Editing a nanobody against a bacterial polymerase beta nucleotidyltransferase domain-containing protein

Target sequence: MNSDLSHETLIHRLQTFFVHNHEGIVCAYLYGSVARGEAHRDSDIDIAVLYVEEPPPTLDGLGLDLGSALEQYVGQPVDVAVLNRAPVDLVHRVLRDGQLLCDHNPSARIRFEVQARNAYFDLLPYLRQYRRVTRSSKP

Starting nanobody, numbered sequentially along the chain: EVQLVESGGGLVQTGDSLRLSCAASGSIFAFYSMAWFRQAPGKQRELVARVSILFPPTYADFAKVRFTISRDTAKQTVYLQMSSLRPEDTAVYYCAVEDGYRNYWGQGTQVTVSS

In silico complex, binder last:
């Protein structure tokens, strides 16, 4: 039923959600296939959120409460990545491809984005080394 | 797919030190947040320490003074240096990789601290 929402309507609903549900949130992004315009009706909605302070982990994972609330609100499966604990390459992809849904603290967001970009570039030699080793060990 | 192998556990006496190691393979370890958790018999698994690239390390209250988490990016290994061990530290210690969504667990290594 809600899987028939248009792209524009979905983005507007997501933005509205974060107007009313912003406790402890610096910013949030829509990313993945939906953000790139490559989604089909079975695609999950990928949300990334940056918190002011890292939430304590649950045994089942991170961001599950927010994900459940978003899923209930939009009527489609939602995966939430908590950027405070995301790997640097995932953060890089979110910043490259993502669409900002909310920005409750622009200074903190910008500081995070700069730190993430710098960390990604600092790790590129390790990525190149890993890719070379992985290719060499393939049959 | 990331594979995690913990080592360094064993039987020690109160006051001893141990260093646990967690070797990661099959993925780029340097990009990930890594953590140590522990589970004593009959208890829930609990965080011991976490290290990430973007944020400072975090420690559980019981670990702040006595334990140190560190990583060696070139070796794709995370360490937990445990000092001044006590019987209540007896537990299976688990390495975890955090991908921003969930934890991925190793098999665990037993630490037993006798009086």
């Amino acid at each position: 039923m809600n899987s028939d929402l248009s792209h524009e309507t979905l983005i507007h609903r997501l933005q509205t959600f974060f107007v009313h549900n912003h406790e402890g949130i610096v910013c949030a992004y829509l990313y993945g296939s939906v953000a790139r315009g490559e989604a089909h009706r079975d695609s999950d909605i990928d949300i990334a959120v940056l918190y002011v302070e890292e939430p304590p982990p649950t045994l089942d994972g991170l961001g599950l409460d927010l994900g459940s609330a978003l899923e209930q609100y939009v009527g489609q499966p939602v995966d939430v990545a908590v950027l405070n604990r995301a790997p640097v390459d995932l953060v890089h992809r979110v910043l490259r491809d993502g669409q900002l849904l909310c920005d409750h603290n622009p200074s903190a967001r910008i500081r995070f984005e700069v730190q993430a970009r710098n960390a990604y570039f600092d790790l590129l030699p390790y990525l190149r080394q890993y890719r070379r080793v992985t290719r060499s060990s393939k049959p | 797919e990331v594979q995690l192998v913990e080592s360094g556990g064993g039987l020690v006496q109160t006051g001893d030190s141990l260093r646990l190691s967690c070797a990661a393979s099959g993925s780029i370890f340097a990009f990930y947040s890594m953590a140590w958790f522990r589970q004593a018999p009959g208890k829930q698994r609990e965080l011991v320490a976490r290290v990430s690239i973007l944020f400072p390390p975090t420690y559980a209250d019981f670990a702040k003074v006595r334990f140190t988490i560190s990583r060696d990016t070139a070796k794709q290994t995370v360490y937990l240096q445990m000092s001044s061990l006590r019987p209540e530290d007896t537990a299976v210690y688990y390495c975890a990789v955090e991908d921003g969504y969930r934890n991925y667990w190793g098999q665990g290594t037993q630490v037993t601290v006798s009086s």

All structures and binding effects here are computed predictions, not measurements.

Round 1 tries R50D+R102L. Binder R50, in CDR2, rests on target P57 and R85, close to the latter's like charge, while R102, in CDR3, grazes target D60, G61 and L62. Per the model, binding drops sharply, so the starting sequence remains the working design. No reliable pose emerges, and either edit could be responsible.

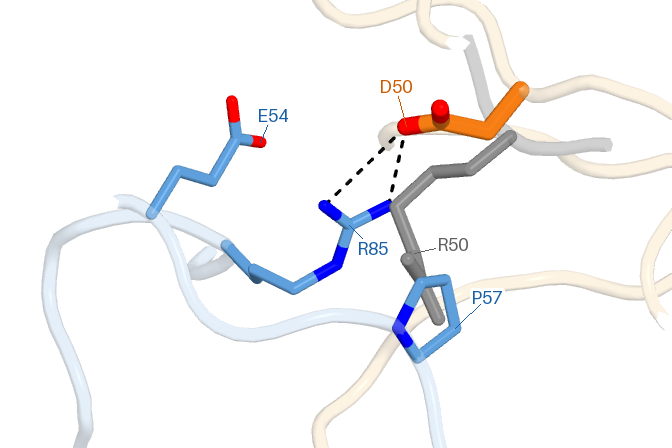
R50D near target E54, P57 and R85, with the old side chain gray, the new one orange and the target blue. Here and below, any dashes link polar atoms that lie close in one sampled model; some don't hold up in repeat predictions, and the text doesn't count them.

Round 2 tries F55Y+R102K. Binder F55, in CDR2, lies against target N84 and F112, and R102 has only its glancing contacts. The pair is expected to improve binding and enters the working design. Y55 packs against target E54 and N84 and hydrogen-bonds to N84, while binder L54 gains a backbone hydrogen bond to target Q115. K102 stays marginal, so the added hydroxyl is the likelier cause, though it is not tested alone.

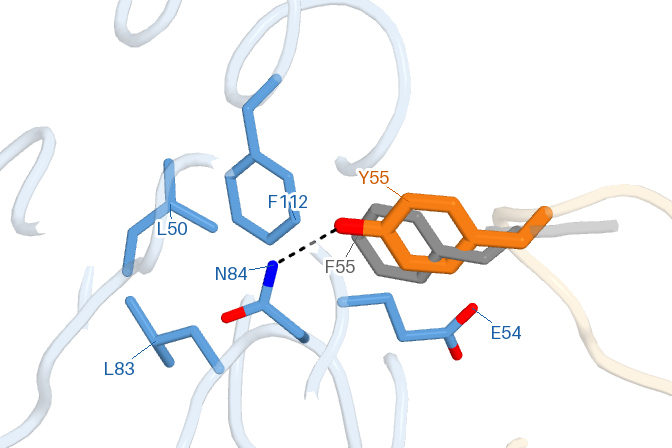
F55Y beside target E54, N84 and F112.

Round 3 tries I28V in CDR1, where the isoleucine touches target Y130. The modelled complex appears about as stable as the working design, which keeps I28. Valine reaches target L127 as well as Y130, but binder L54 loses its bond to target Q115. The site seems to tolerate a smaller hydrophobe.

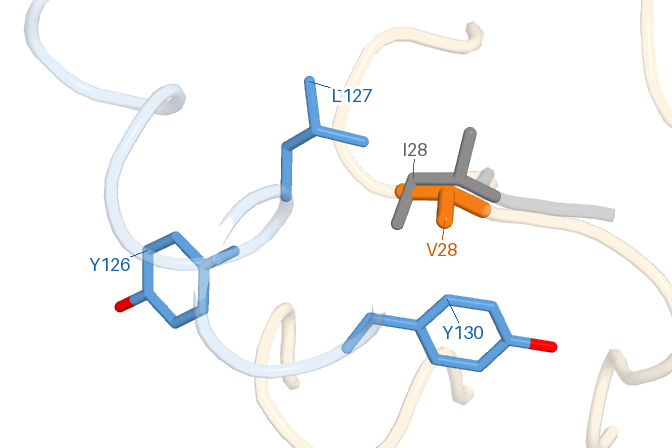
I28V with target Y126, L127 and Y130.

Round 4 tries Y55R, replacing the ring that meets target E54 and N84. Predicted affinity is badly compromised, and Y55 stays. Arginine forms a salt bridge with target E54 but gives up N84, and binder L54 loses target Q115 and A116. A charge pair apparently cannot replace the ring's packing.

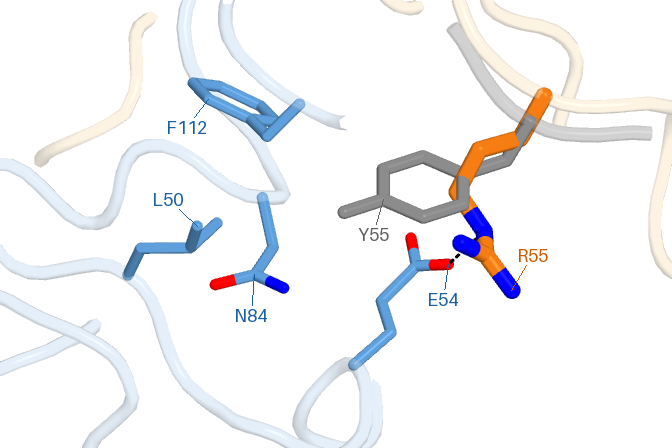
Y55R among target E54, N84 and F112.

Round 5 tries S27T+G100L. Binder S27, in CDR1, brushes target Y130, and G100, in CDR3, makes backbone-to-backbone hydrogen bonds with target V82 and R85. With these edits the target is predicted to be held far more weakly, so neither is kept. The model finds no dependable pose. Leucine may not fit where glycine lies so close to the target, but S27T could also contribute.

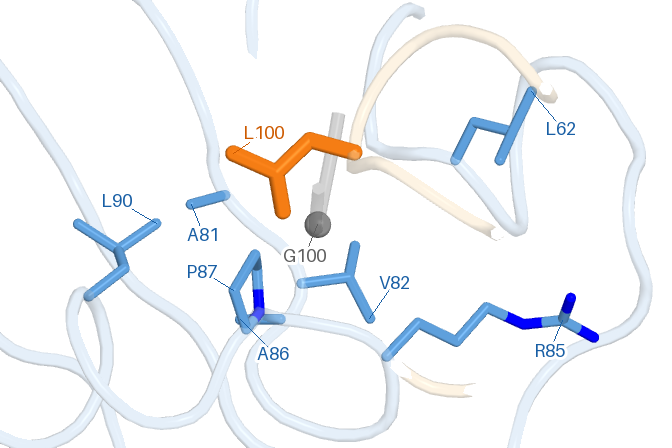
G100L near target V82, R85 and P87.

Round 6 tries G26L+L54V. Binder G26, in CDR1, skims target Y130, while L54, in CDR2, nestles among target V88, F112, Q115 and A116. Modelled binding moves downward, and both edits are dropped. L26 finds no lasting partner, V54 retains only F112, and binder Y55 loses its hydrogen bond to target N84. Valine is probably too short to fill this largely hydrophobic patch.

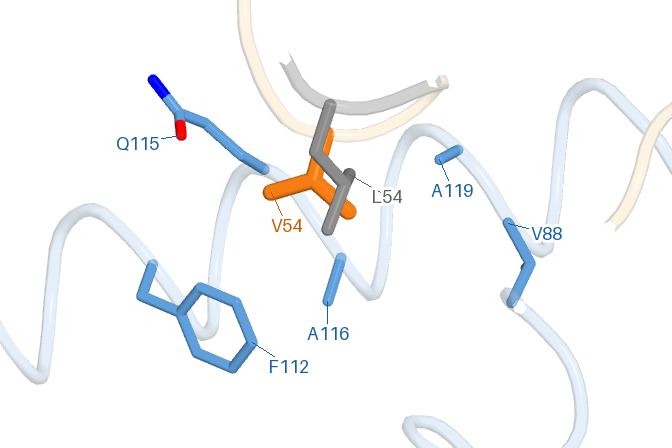
L54V facing target V88, F112, Q115 and A116.

Round 7 tries A30T in CDR1, where alanine sits against target Y126. The edit is expected to leave binding roughly as is, and A30 stays. Threonine adds target L123, and binder Q76 reaches target Y130, but the extra contact brings no evident benefit.

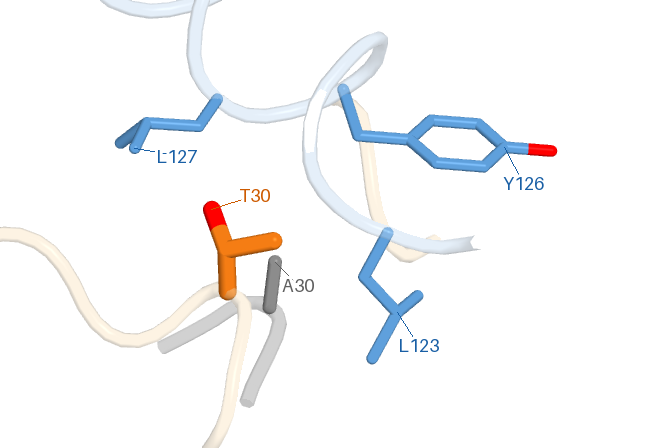
A30T alongside target L123 and Y126.

Round 8 tries E98Q in CDR3, where glutamate forms a salt bridge with target R85. The computed complex appears much less stable than the working design, and the edit is discarded. No convincing pose is found. Glutamine is nearly the same shape as glutamate, which suggests that the negative charge is what matters.

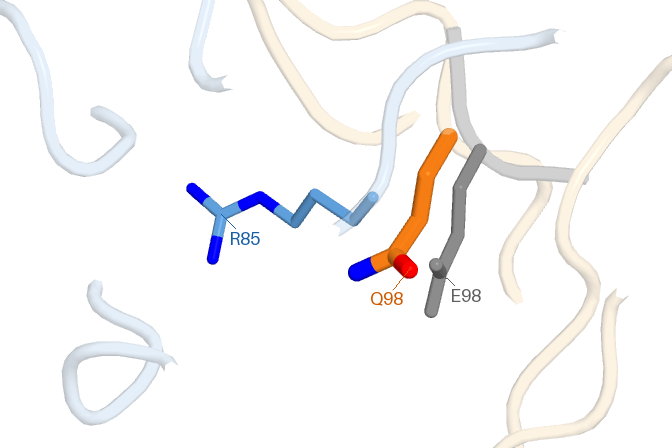
E98Q and target R85.

Round 9 tries I53P in CDR2, where isoleucine contacts target V88 and L123. Predicted affinity is improved, and P53 joins the working design. Proline touches only V88, so the contacts do not explain the gain. Its ring may stiffen the loop in a shape that presents binder L54 and Y55 well.

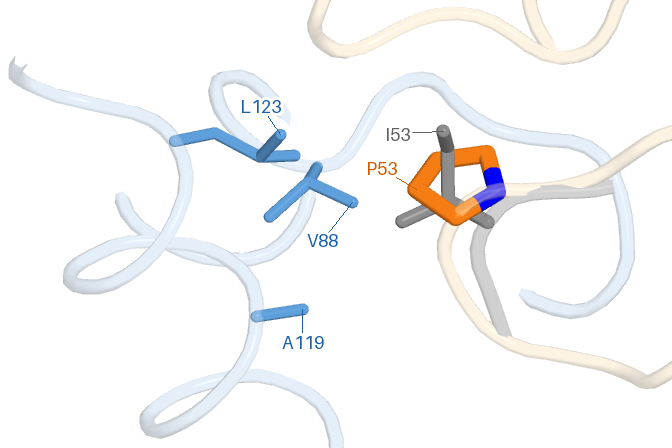
I53P near target V88, A119 and L123.

Round 10 tries D99Y in CDR3, where aspartate lightly touches target R85, A86, P87 and L90. With tyrosine there, the model expects a far weaker hold on the target, so D99 stays. Y99 packs against P87, but binder Y101 loses its hydrogen bonds to target Y31 and L62 and its contact with A81. The bulky ring probably displaces the loop.

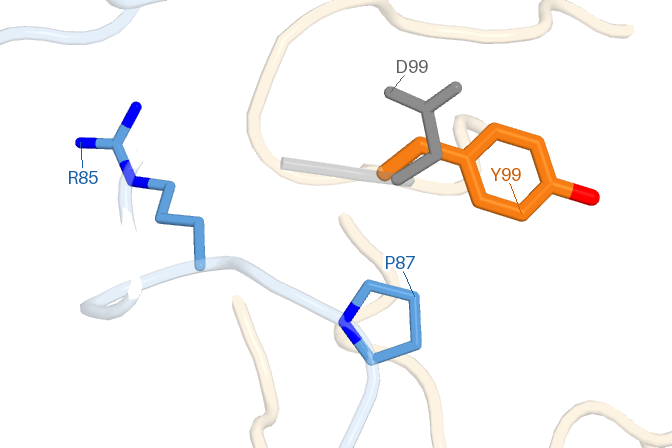
D99Y beside target R85 and P87.

Round 11 tries E98P, again replacing the salt-bridge partner of target R85. Per the model, binding falls steeply, and E98 is retained. The pose is unresolved. Proline may distort the backbone, but the loss it shares with glutamine is the charge.

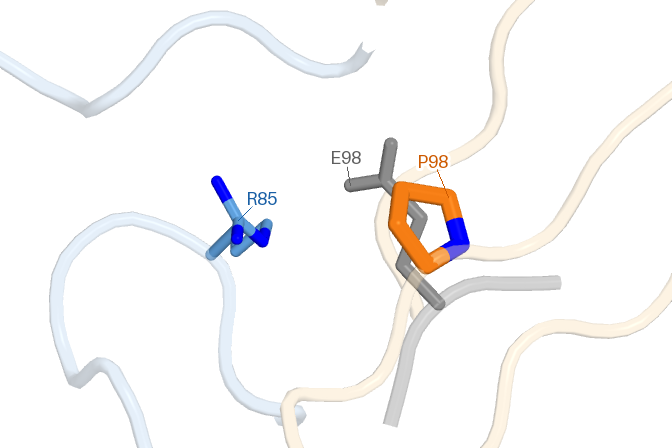
E98P and target R85.

Round 12 tries S27V+I28P+F31L, all in CDR1. The backbone of binder S27 hydrogen-bonds to target Y130, and I28 lies on target L127 and Y130. Binder F31 pairs backbones with target V88 and packs against V88, D89, Y120, L123 and L127. The trio is expected to strengthen binding and is carried forward. V27 keeps the backbone bond, P28 adds target Y126, and L31 trades Y120 for Y126. Binder F29 and framework Q76 also gain hydrogen bonds to Y126. The loop seems to seat better on this helix, though no single edit can be credited.

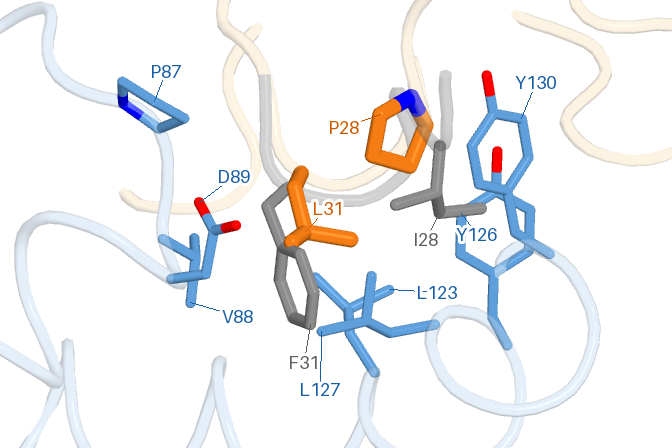
F31L and I28P along target V88, L123, Y126, L127 and Y130.

Round 13 tries L54K+Y55A+N103Y. Binder L54 contacts target V88, F112, Q115 and A116, Y55 lies on target N84 and F112, and N103, in CDR3, grazes target T58. The modelled complex appears far less stable, and all three are set aside. K54 reaches only target A119, and A55 has no consistent contact. Y103 packs against target P57 and T58 and hydrogen-bonds to R85, but the lost CDR2 packing probably outweighs this.

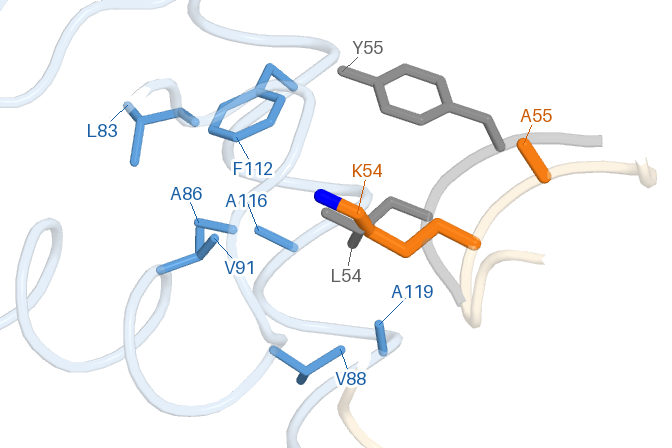
L54K and Y55A near target V88, F112, A116 and A119.

Round 14 tries F29L+G100P. The backbone of binder F29, in CDR1, bonds to target Y126, and that of G100 to target V82 and R85. Predicted affinity is severely compromised, leaving the working design unchanged. L29 preserves its bond. P100 packs against target A81, A86, P87 and L90, but the glycine's bonds vanish, as does binder Y101's bond to target L62. Proline, rigid and lacking an amide hydrogen, is the likelier culprit.

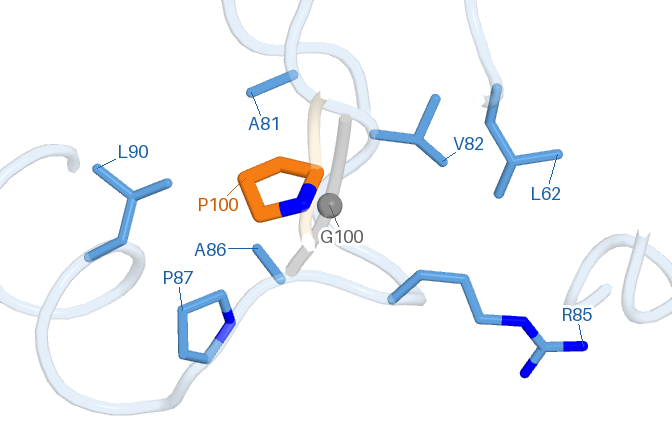
G100P among target A81, A86, P87 and L90.

Round 15 tries L54N+G100L, replacing the leucine on target V88, F112 and A116 and the glycine paired with target V82 and R85. The target is predicted to be held much more weakly, and neither edit is adopted. No trustworthy pose results. A polar amide on a hydrophobic patch and added bulk at binder position 100 are both plausible causes.

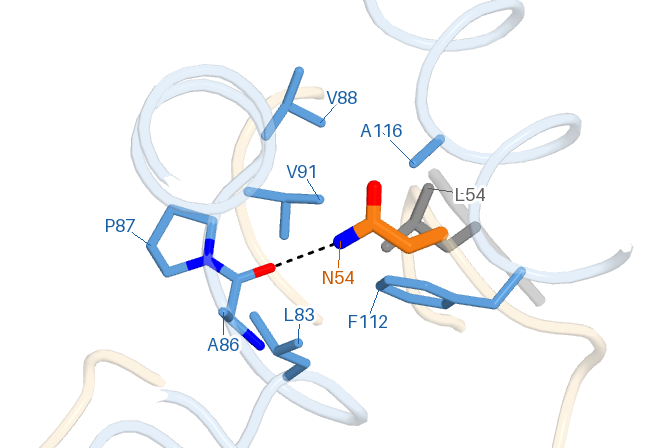
L54N facing target V88, F112 and A116.

Round 16 tries F29L+R50Q. Binder F29 bonds through its backbone to target Y126, and R50 now forms a salt bridge with target E54 while still close to target R85. Per the model, binding moves upward, and both edits enter the working design. L29 keeps its bond, and Q50 packs against target P57 and R85. Binder S33 and M34 gain hydrogen bonds to R85, although G100 loses its backbone bonds and L54 leaves target V88. Removing the repulsion may let R85 settle against the binder, but F29L could share the credit. A neutral residue also avoids the clash that aspartate may have had with target E54 in round 1.

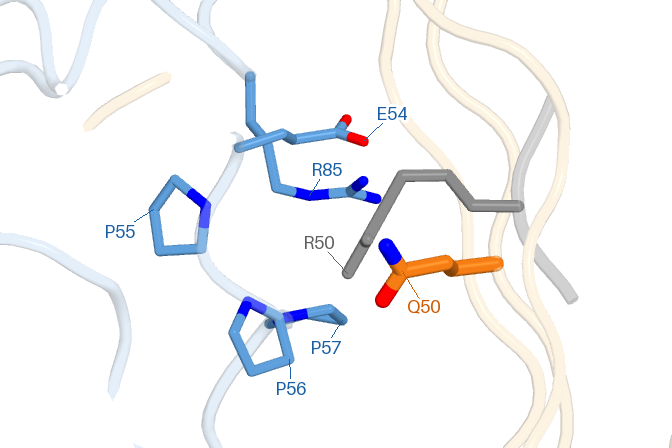
R50Q with target E54, P57 and R85.

Round 17 tries A30E+S33T in CDR1. Binder A30 touches target Y126 and bonds to it through the backbone, while S33 lies against target R85 and hydrogen-bonds to its backbone. The pair is expected to weaken binding greatly and is not kept. E30 packs against target L123 and Y126, but T33 only skims R85, and binder L29 and M34 lose their bonds to target Y126 and R85. Either a charge on a hydrophobic face or a branched side chain at position 33 could unseat the loop.

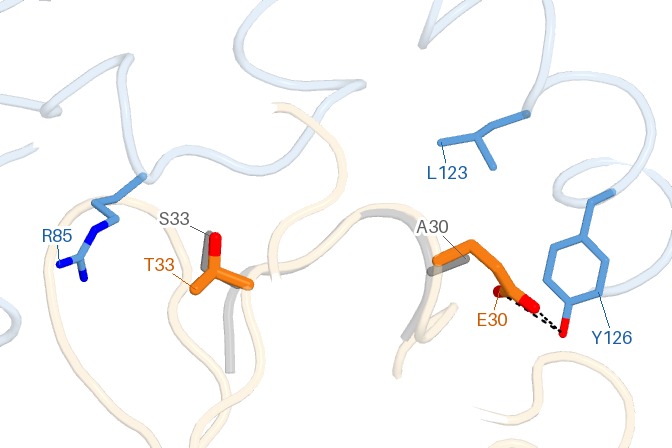
A30E and S33T near target R85, L123 and Y126.

The best design is that of round 16, carrying S27V+I28P+F29L+F31L+R50Q+I53P+F55Y+R102K. It is predicted to bind far better than the start, with a confidently modelled interface.

Final sequence: EVQLVESGGGLVQTGDSLRLSCAASGVPLALYSMAWFRQAPGKQRELVAQVSPLYPPTYADFAKVRFTISRDTAKQTVYLQMSSLRPEDTAVYYCAVEDGYKNYWGQGTQVTVSS

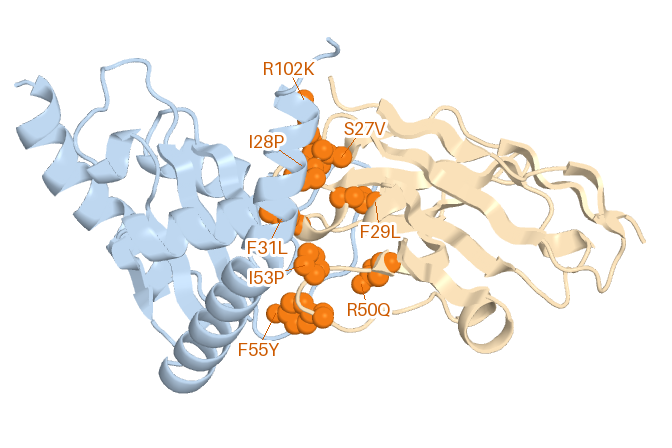
The final complex, with the target pale blue, the binder pale orange and side chains that differ from the start as orange spheres.

The predictions favor a binder that surrounds target R85 with an acid at binder position 98, a neutral glutamine at 50 and a small serine at 33. On the target helix bearing L123, Y126, L127 and Y130, they favor compact hydrophobes at binder 28 and 31, backed by CDR1 backbone hydrogen bonds. In CDR2 they favor proline at 53 against target V88, leucine at 54 against F112 and A116, and tyrosine at 55 against E54 and N84. In CDR3, D99 and G100 appear best left small, perhaps so that Y101 can reach target Y31 and D79 to A81. The changes to avoid are removing the charge at binder 98, enlarging 99 or 100, shortening 54 or making it polar, and giving up the ring at 55, though the evidence at 54 and 100 comes only from combined edits.